# Shaping a minibinder against a cellobiose-specific IIA component

The target is the cellobiose-specific IIA component of a phosphotransferase system (PTS) from Mycoplasmatota.

Target sequence: MAKTWNFEEISFTIIAFAGEAKGHAMGAINAAKNGRFEEAENLIEEAEKSILTAEKTHMDIVSAEAGGEKITFPILFIHAEDQLLTTQTIILLAKEFIDVYKKIGK

Starting binder: MSFREAAEELVQATERYAEEDPDVSEDDRREVRRLADETREAVDEGSSKAYVLYLAREAIDQAGMAAQDPEVRRKWYRLRDML

Predicted complex (target, then binder):
């Protein structure tokens, strides 16, 4: 099925949800720093929910291209992808920071 | 509540947070106000909801820990859910 992609809308949507996820992940680090470990774990869960929407949108485009659709996208979409990927990394590291703070008694 | 009203309430909450939190620098407060005004202009110009959300998120992220403030967080989710 041919699909028309609104890359401007897609890109800003990805950036907004990735930003939401990043905010939760940074909040989780802050909570863990202050010894609020249950709050930190809840914030990681929220970050993962937030970024899932951005990941699904990205996956749909990757799948369409893998299925043979010729896809041309603007530089803005590359920026959206950078925000998605860096946020995935930040969430992973936030989980590690929580573990570190638990281990050192914070 | 309309998208315009939800966007306005969110940027006002973000501005209040930035003005009241002692850990937010004066430079950051100015940038939050600029981004809030940019968000208002985007709404007034009929920009897409996604772009408005992007600008509003930029303002939140400039305002220290505003993303975790209960009022800012509730208003963000309200606006986002209108997308």
């Amino acid at each position: 099925m041919a699909k028309t992609w609104n890359f401007e809308e897609i890109s800003f949507t990805i950036i907004a949800f990735a930003g939401e996820a990043k905010g939760h992940a940074m909040g989780a680090i802050n909570a863990a720093k202050n010894g609020r470990f249950e709050e930190a774990e809840n914030l990681i869960e929220e970050a993962e929910k937030s970024i899932l929407t951005a990941e699904k949108t990205h996956m749909d485009i990757v799948s369409a291209e893998a299925g043979g659709e010729k896809i041309t996208f603007p530089i803005l979409f590359i920026h959206a992808e950078d925000q998605l990927l860096t946020t995935q990394t930040i969430i992973l590291l936030a989980k590690e920071f929580i573990d570190v703070y638990k281990k050192i008694g914070k | 509540m309309s998208f315009r009203e939800a966007a306005e309430e969110l940027v006002q909450a973000t501005e209040r947070y930035a003005e009241e939190d002692p850990d937010v620098s004066e430079d950051d407060r100015r940038e939050v106000r600029r981004l809030a005004d940019e968000t208002r202009e985007a709404v007034d110009e009929g920009s897409s909801k996604a772009y408005v959300l992007y600008l509003a998120r930029e303002a939140i992220d400039q305002a220290g820990m505003a993303a975790q403030d209960p009022e800012v967080r509730r208003k963000w989710y309200r606006l986002r859910d209108m997308l």

The site is a helical surface of the target, with exposed hydrophobic side chains (Phe12, Ile15, Phe17), acidic ones (Glu9, Glu20), and small residues that leave the backbone accessible (Ala16, Gly19, Gly23, Gly27). The binder meets it with helices 3, 4 and 5.

Every structure here is computed, and every effect comes from comparing predicted interfaces rather than from measurement. Each step places swaps in the best design so far, called the reference.

## Step 1: Asp61Asn and Arg80Lys

Binder Asp61, in helix 3, has no stable partner. Arg80, in helix 5, lies against target Phe17 and forms a salt bridge with Glu20. Taken alone, this variant may well bind the target more tightly than the starting design, and it becomes the reference.

Asn61 hydrogen-bonds to the backbone of target Gly19, plausibly because an amide can donate a hydrogen bond where a carboxylate cannot. Lys80 keeps arginine's contacts, and binder Arg73 gains a salt bridge with target Glu46. Either swap could carry the gain.

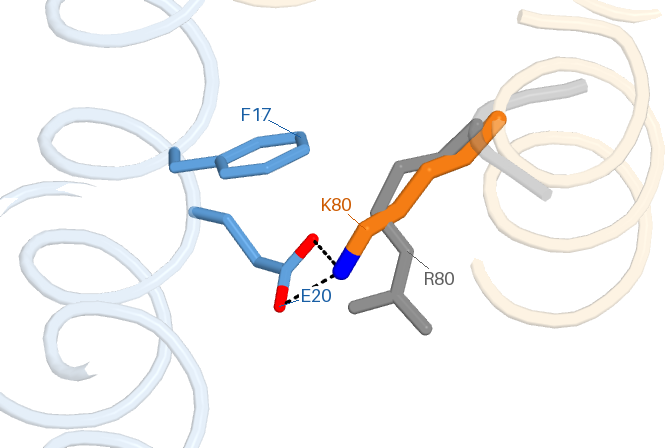
Arg80Lys beside target Phe17 and Glu20, with the old side chain gray, the new one orange and target residues blue. The close-ups each come from a single predicted structure, whose polar contacts are dashed; the text follows the consensus of the predictions, so the two can differ.

## Step 2: Tyr51Lys and Met65Gln

Binder Tyr51, in helix 3, rests on target Phe12, and Met65, in helix 4, on target Asn30. For the binder carrying both swaps, the predicted association is favored over the reference, so both are kept.

Each new side chain keeps the same partner, leaving the gain unexplained by contacts. Lysine may suit the negative charge around target Glu9.

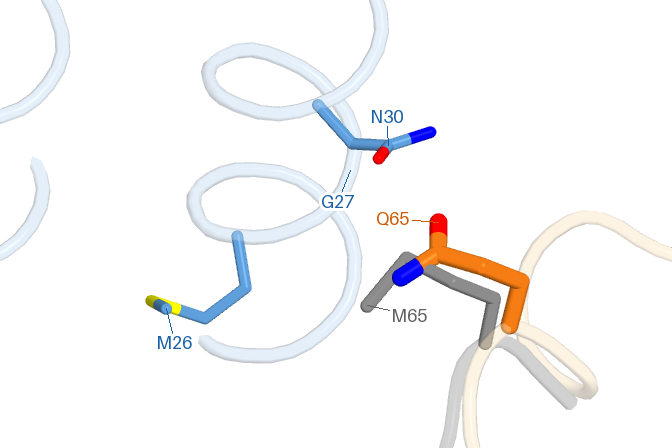
Met65Gln beside target Met26, Gly27 and Asn30.

## Step 3: Lys51Tyr and Lys80Arg

Both swaps restore starting residues. Binder Lys51 touches target Phe12, while Lys80 spans target Phe17 and Glu20. Placed in the reference, the pair unfavorably shifts predicted binding and is dropped.

The direct contacts persist, but binder Tyr77 loses a hydrogen bond to target Glu20. Lysine seems preferable at one or both positions.

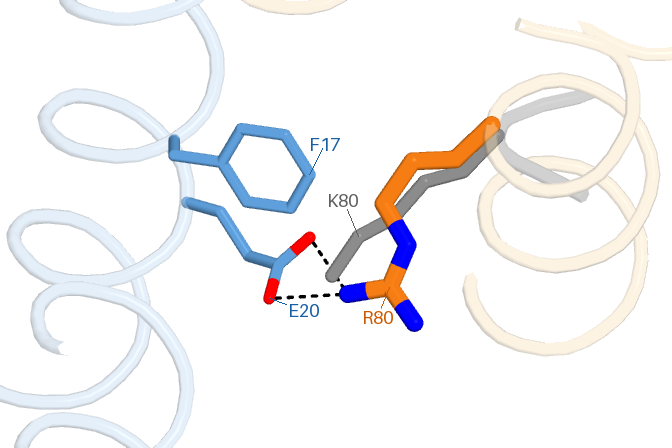
Lys80Arg beside target Phe17 and Glu20.

## Step 4: Lys51Leu and Trp76Lys

Binder Lys51 meets target Phe12, and Trp76, in helix 5, covers and hydrogen-bonds to target Glu20. Versus the reference, the variant is predicted to bind far worse, and it is discarded.

No reliable arrangement of the complex emerges, so new contacts cannot be read. Lysine could complement glutamate's charge, but may be a poor substitute for a broad, rigid indole. Losing Lys51 may also contribute.

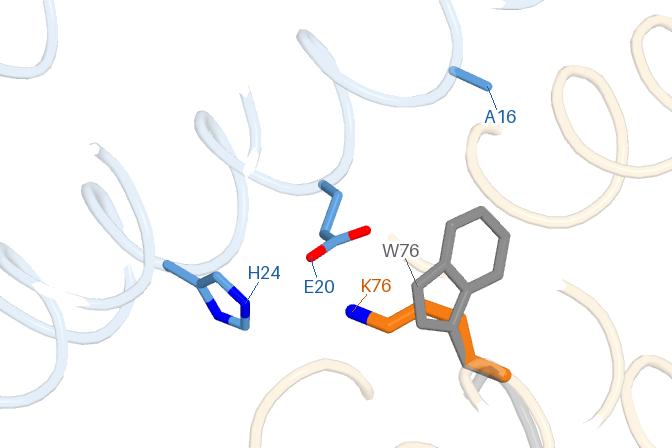
Trp76Lys laid onto the earlier design's pose, near target Ala16, Glu20 and His24.

## Step 5: Gly64Ile and Gln65Leu

In binder helix 4, Gly64 makes no lasting contact and Gln65 touches target Asn30. This variant may well bind more tightly than the reference, according to the prediction, and replaces it.

Ile64 reaches target Gly23 and Met26, while Leu65 stays on Asn30. Binder Gln68 gains a hydrogen bond to target His24, though the one from binder Tyr77 to target Glu20 goes. Isoleucine probably fills space left open above the target's glycine.

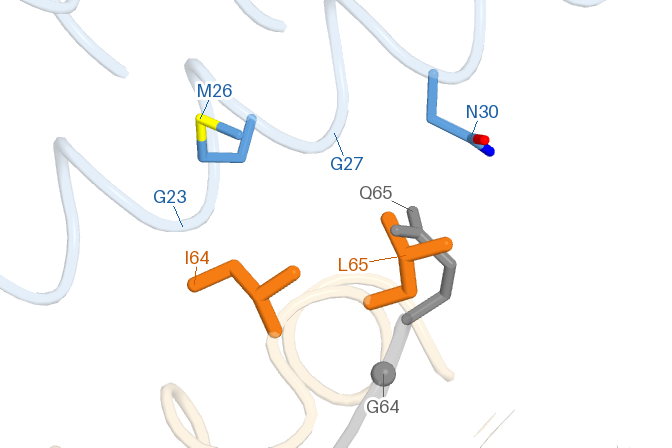
Gly64Ile and Gln65Leu beside target Gly23, Met26, Gly27 and Asn30.

## Step 6: Arg57Ile and Lys80Leu

Binder Arg57, in helix 3, lies along target Gly19 and Glu20, hydrogen-bonding to the glycine's backbone. Lys80 pairs with target Glu20. With these swaps, the modelled association is strongly disfavored, and the reference stands.

The binder cannot be placed with confidence. Removing two positive charges likely leaves the target's glutamate short of polar partners.

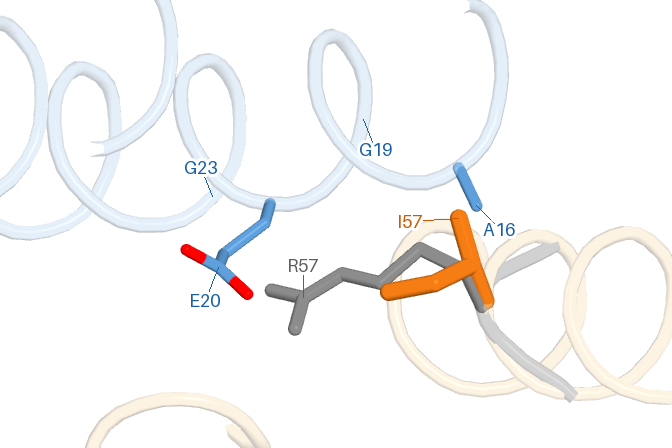
Arg57Ile laid onto the earlier design's pose, near target Ala16, Gly19, Glu20 and Gly23.

## Step 7: Ala50Lys and Arg57His

Binder Ala50, in helix 3, touches target Glu9, and Arg57 bonds to the backbone of target Gly19. These swaps shift predicted binding sharply for the worse, and neither is kept.

Lys50 touches target Glu9 without forming a salt bridge. His57 stays against target Gly19 and Glu20 but lacks the hydrogen bond, perhaps because its ring cannot aim a donor at the backbone.

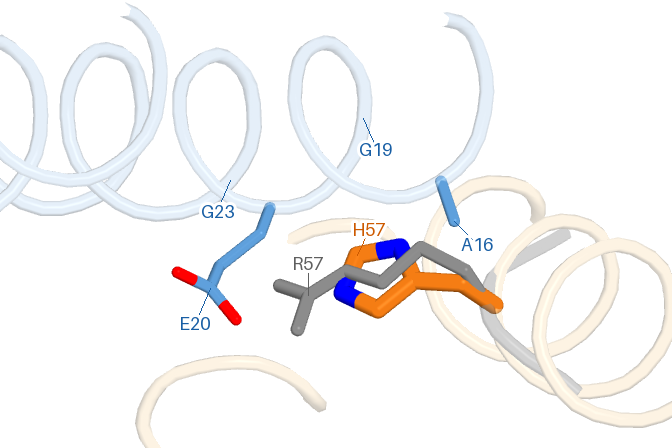
Arg57His beside target Ala16, Gly19, Glu20 and Gly23.

## Step 8: Lys51Tyr and Ala67Met

Binder Lys51 rests on target Phe12, and Ala67, in helix 4, on target Gly23. Versus the reference, the pair is expected to bind much worse and is set aside.

Tyr51 keeps its partner and Met67 adds target His24, while binder Gln68 loses its hydrogen bond to that histidine. Helix 3 gains contacts, so more contact need not mean a better design. The lost bond or the lost lysine may be responsible.

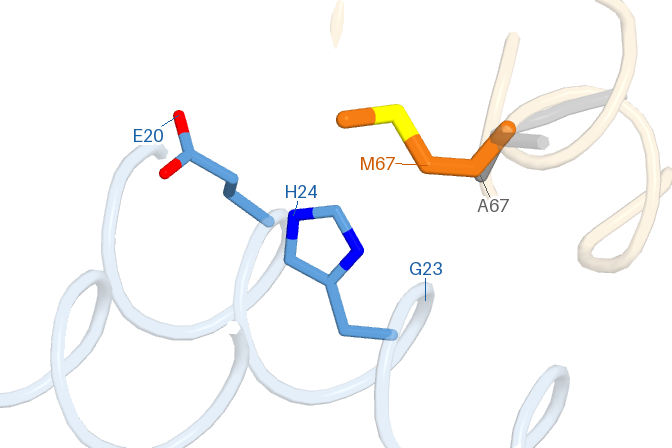
Ala67Met beside target Glu20, Gly23 and His24.

## Step 9: Arg57Ser and Ala67Arg

Binder Arg57 covers target Gly19 and Glu20, and Ala67 sits over target Gly23. The computed variant may well hold the target more tightly than the reference, and it is carried forward.

Ser57 hydrogen-bonds to the backbone of target Ala16, and Arg67 lies against target Glu20 and Gly23. Binder Leu53, Asn61 and Ile64 gain packing with target Ala16, Gly19 and Lys22, respectively. Serine may let the helices settle together while Arg67 maintains positive charge near the glutamate.

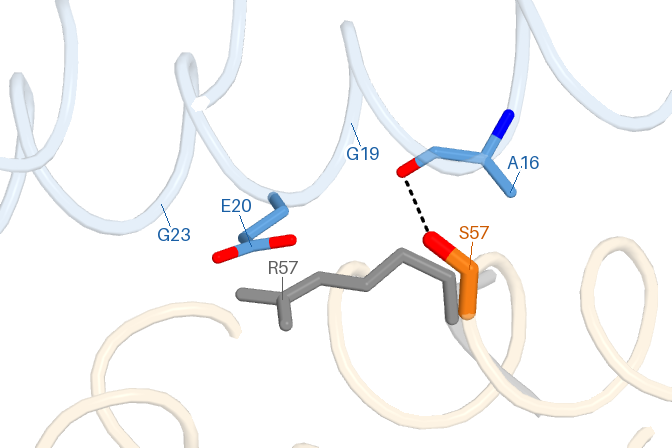
Arg57Ser beside target Ala16, Gly19, Glu20 and Gly23.

## Step 10: Asn61Asp and Leu65Phe

Binder Asn61 bonds to the backbone of target Gly19, and Leu65 touches target Asn30. For the binder carrying this pair, the predicted association is disfavored, so the reference stays.

Asp61 only grazes target Gly19. Phe65 adds target Gly27, but binder Ile64 parts from target Lys22 and Met26. The missing amide donor is a likely cost, and the ring may disturb neighboring packing.

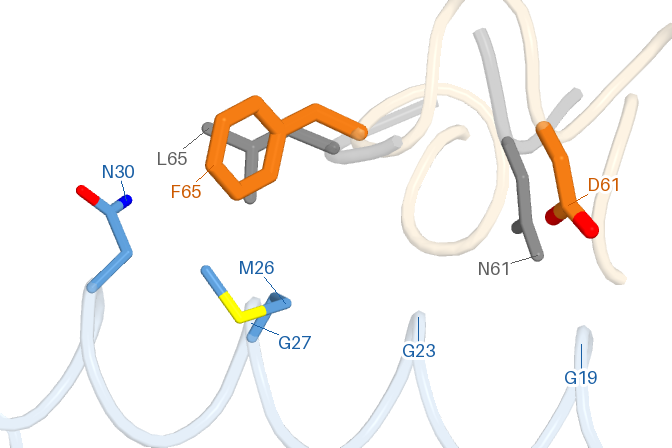
Asn61Asp and Leu65Phe beside target Gly19, Gly23, Met26, Gly27 and Asn30.

## Step 11: Ile64Gly and Arg67Met

Binder Ile64 contacts target Lys22, Gly23 and Met26, and Arg67 contacts target Glu20 and Gly23. The swaps leave predicted binding about where it was, and the reference is retained.

Gly64 loses its contacts, and binder Leu53 and Ser57 leave target Ala16. Meanwhile, Met67 adds target His24 and binder Leu65 reaches target Met26, which may compensate. Neither Ile64 nor Arg67 appears indispensable.

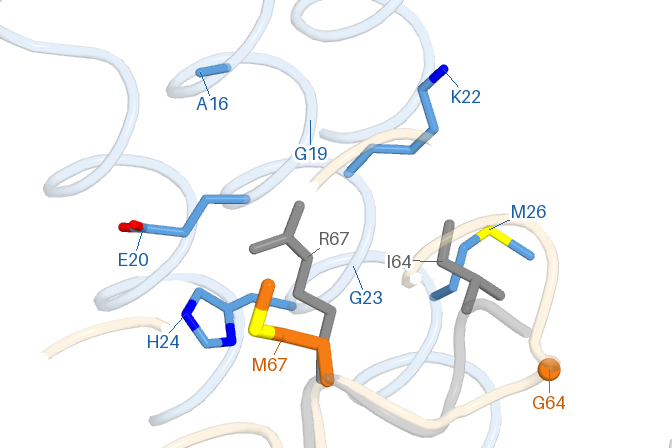
Ile64Gly and Arg67Met beside target Glu20, Lys22, Gly23, His24 and Met26.

## Step 12: Ala50Lys and Asn61Asp

Binder Ala50 meets target Glu9, and Asn61 bonds to target Gly19. Versus the reference, this variant is modelled to bind worse and is dropped.

Lys50 adds target Phe12, while Asp61 touches target Gly19 without the hydrogen bond. Among other shifts, binder Arg67 takes up a bond to that backbone and binder Tyr77 loses one to target Glu46. Aspartate again looks less suitable, though Lys50 may share the cost.

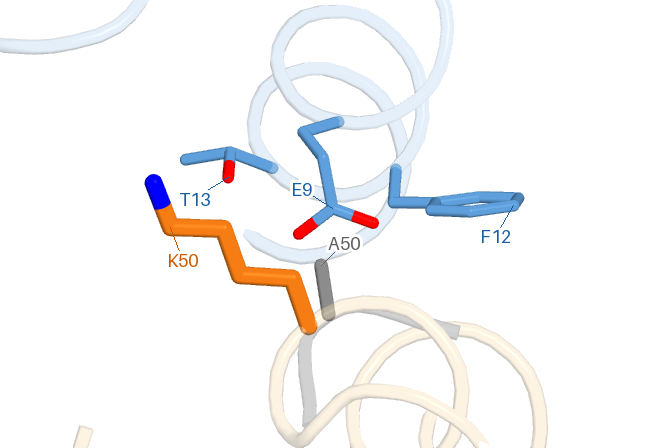
Ala50Lys beside target Glu9, Phe12 and Thr13.

## Step 13: Lys80Tyr and Leu83Ile

Binder Lys80 lies on target Phe17 and pairs with Glu20. Leu83, in the terminal loop, brushes target Thr13 and Phe17. By prediction, this variant may well bind far less tightly than the reference, which stands.

Its placement is too uncertain to assign contacts. Tyrosine cannot supply the salt bridge, a likelier cause than the change at the peripheral leucine.

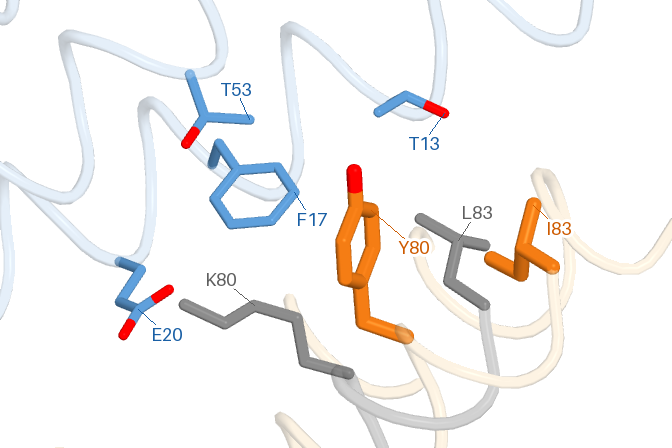
Lys80Tyr and Leu83Ile beside target Thr13, Phe17, Glu20 and Thr53.

## Step 14: Lys51Ile and Tyr54Ile

Both residues sit in binder helix 3 and touch target Phe12, with Tyr54 also covering target Ile15. With two isoleucines, the computed association is heavily disfavored, and neither is kept.

No dependable binding mode appears. Short, branched side chains may fail to cover this hydrophobic patch as a ring and a long lysine do.

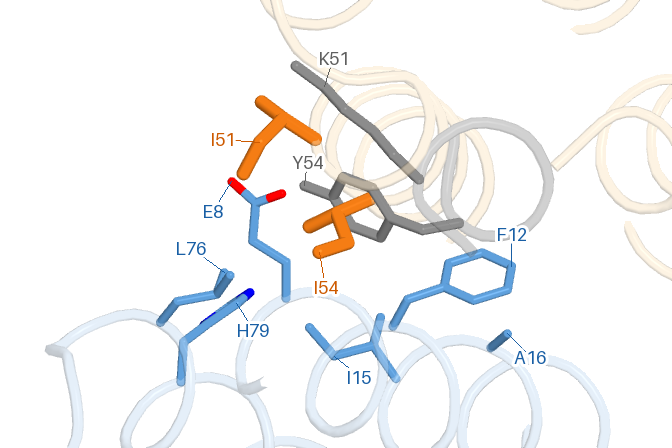
Lys51Ile and Tyr54Ile near target Glu8, Phe12, Ile15 and Ala16.

## Step 15: Ser57Thr and Lys80Arg

Binder Ser57 bonds to the backbone of target Ala16, and Lys80 pairs with target Glu20. Placed in the reference, these swaps cause a large unfavorable shift in predicted binding and are rejected.

Although both are conservative, the complex has no trustworthy geometry. Arg80 is compatible with a defined complex in earlier designs, which suggests that threonine's extra methyl crowds a close fit.

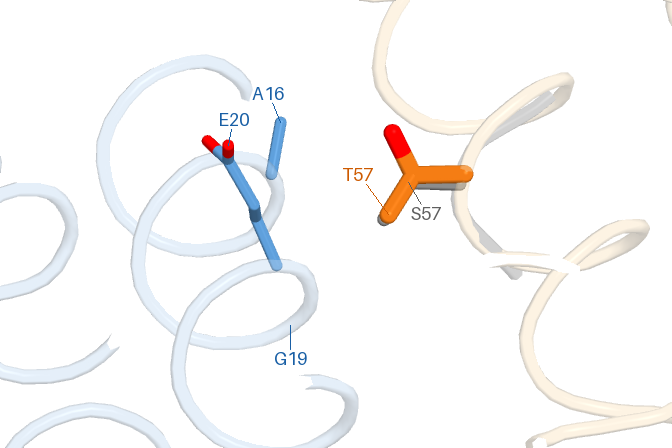
Ser57Thr beside target Ala16, Gly19 and Glu20.

## Step 16: Asn61Gln and Ile64Gly

Binder Asn61 bonds to target Gly19, and Ile64 covers target Lys22, Gly23 and Met26. Versus the reference, the pair is expected to bind worse and is not adopted.

Gln61 only skims target Gly19 and Lys22, and Gly64 has no stable partner. The extra methylene probably moves the amide out of bonding position.

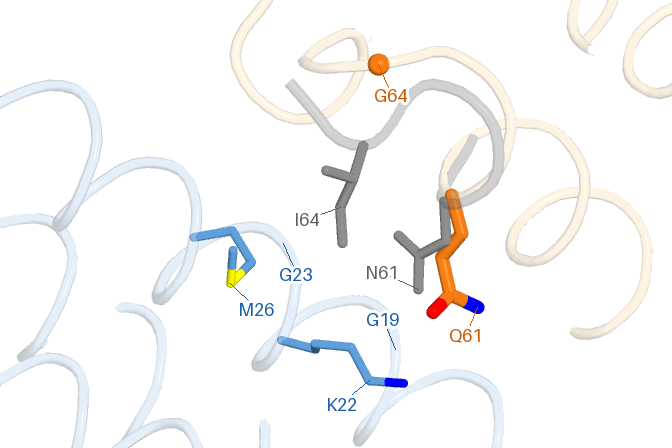
Asn61Gln and Ile64Gly beside target Gly19, Lys22, Gly23 and Met26.

## Step 17: Leu65Ala and Leu83Met

Binder Leu65 touches target Asn30, and Leu83 lightly meets target Thr13 and Phe17. The modelled variant may well bind as tightly as the reference, which remains in place.

Neither new residue holds a contact, and binder Ile64 and Gln68 lose target Met26 and Gly27, respectively. This edge of the interface seems to contribute little.

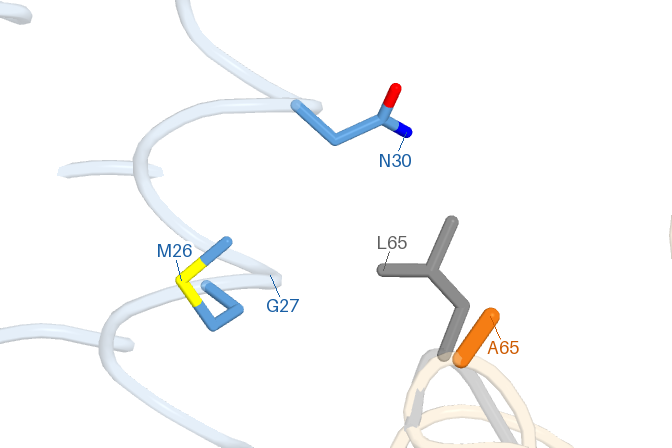
Leu65Ala beside target Met26, Gly27 and Asn30.

## Step 18: Ser57Arg and Leu65Tyr

Binder Ser57 bonds to target Ala16, and Leu65 rests on target Asn30. For the binder carrying both swaps, the predicted association is greatly disfavored, and both are dropped.

Arg57 returns to target Gly19 and Glu20 without its former hydrogen bond, and Tyr65 moves to target Met26. Binder Asn61 and Ile64 both lose packing, suggesting that the added bulk holds the helices apart.

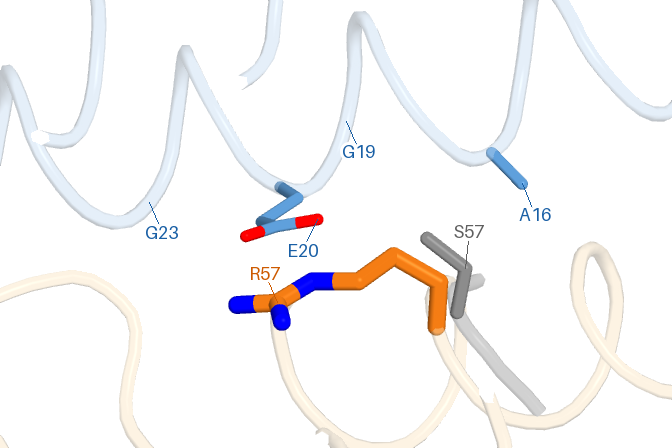
Ser57Arg beside target Ala16, Gly19, Glu20 and Gly23.

## Step 19: Leu53Ser and Tyr54Ile

In binder helix 3, Leu53 touches target Ala16, and Tyr54 covers target Phe12 and Ile15. Together the swaps shift computed binding far for the worse, and the reference is unchanged.

The binder finds no convincing position. Both swaps shrink its hydrophobic face, and this second large loss involving Tyr54Ile points to the ring without isolating it.

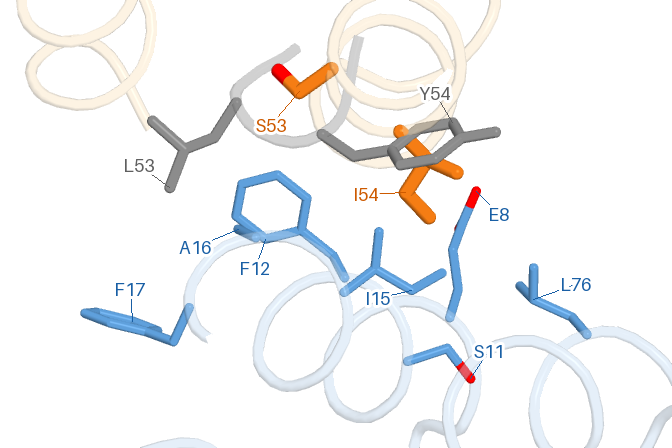
Leu53Ser and Tyr54Ile near target Phe12, Ile15, Ala16 and Phe17.

## The resulting design

The best design is the one from step 9. It carries Tyr51Lys, Arg57Ser, Asp61Asn, Gly64Ile, Met65Leu, Ala67Arg and Arg80Lys, and is predicted to bind far better than the start, with a confidently modelled interface.

Final binder: MSFREAAEELVQATERYAEEDPDVSEDDRREVRRLADETREAVDEGSSKAKVLYLASEAINQAILARQDPEVRRKWYRLKDML

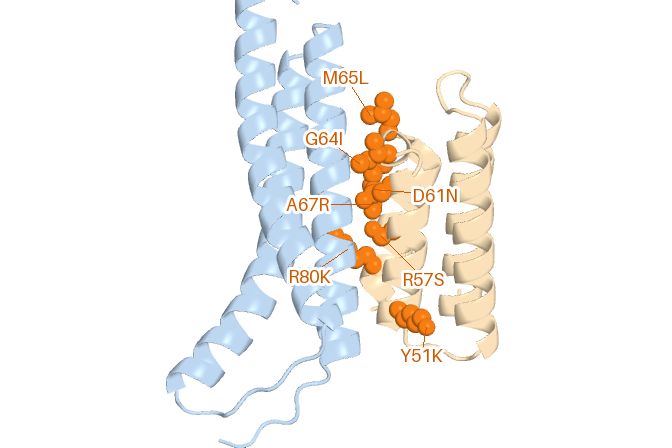
The final complex, with the target pale blue, the binder pale orange and side chains that differ from the start as orange spheres.

## What this target wants

Because the swaps come in pairs, preferences at single positions are inferences. Along the target's exposed backbone, the predictions favor compact hydrogen-bond donors: binder Ser57 for target Ala16, and Asn61 for target Gly19. Binder Gln68, never varied, continues the pattern at target Gly23 and also bonds to His24.

Around target Glu20, they favor binder Lys80 for the salt bridge, with Trp76 and the untested Tyr77 supplying hydrogen bonds. Binder Arg73, also untested, pairs with target Glu46. Over target Phe12, Ile15 and Ala16, they favor the binder's long Lys51, aliphatic Leu53 and aromatic Tyr54.

Binder positions 64, 65, 67 and 83 appear more tolerant, although aromatic residues at 65 occur only in poorer variants. The predictions argue against enlarging Ser57, making Asn61 acidic or longer, replacing the lysines at 51 and 80, or giving up the rings at 54 and 76.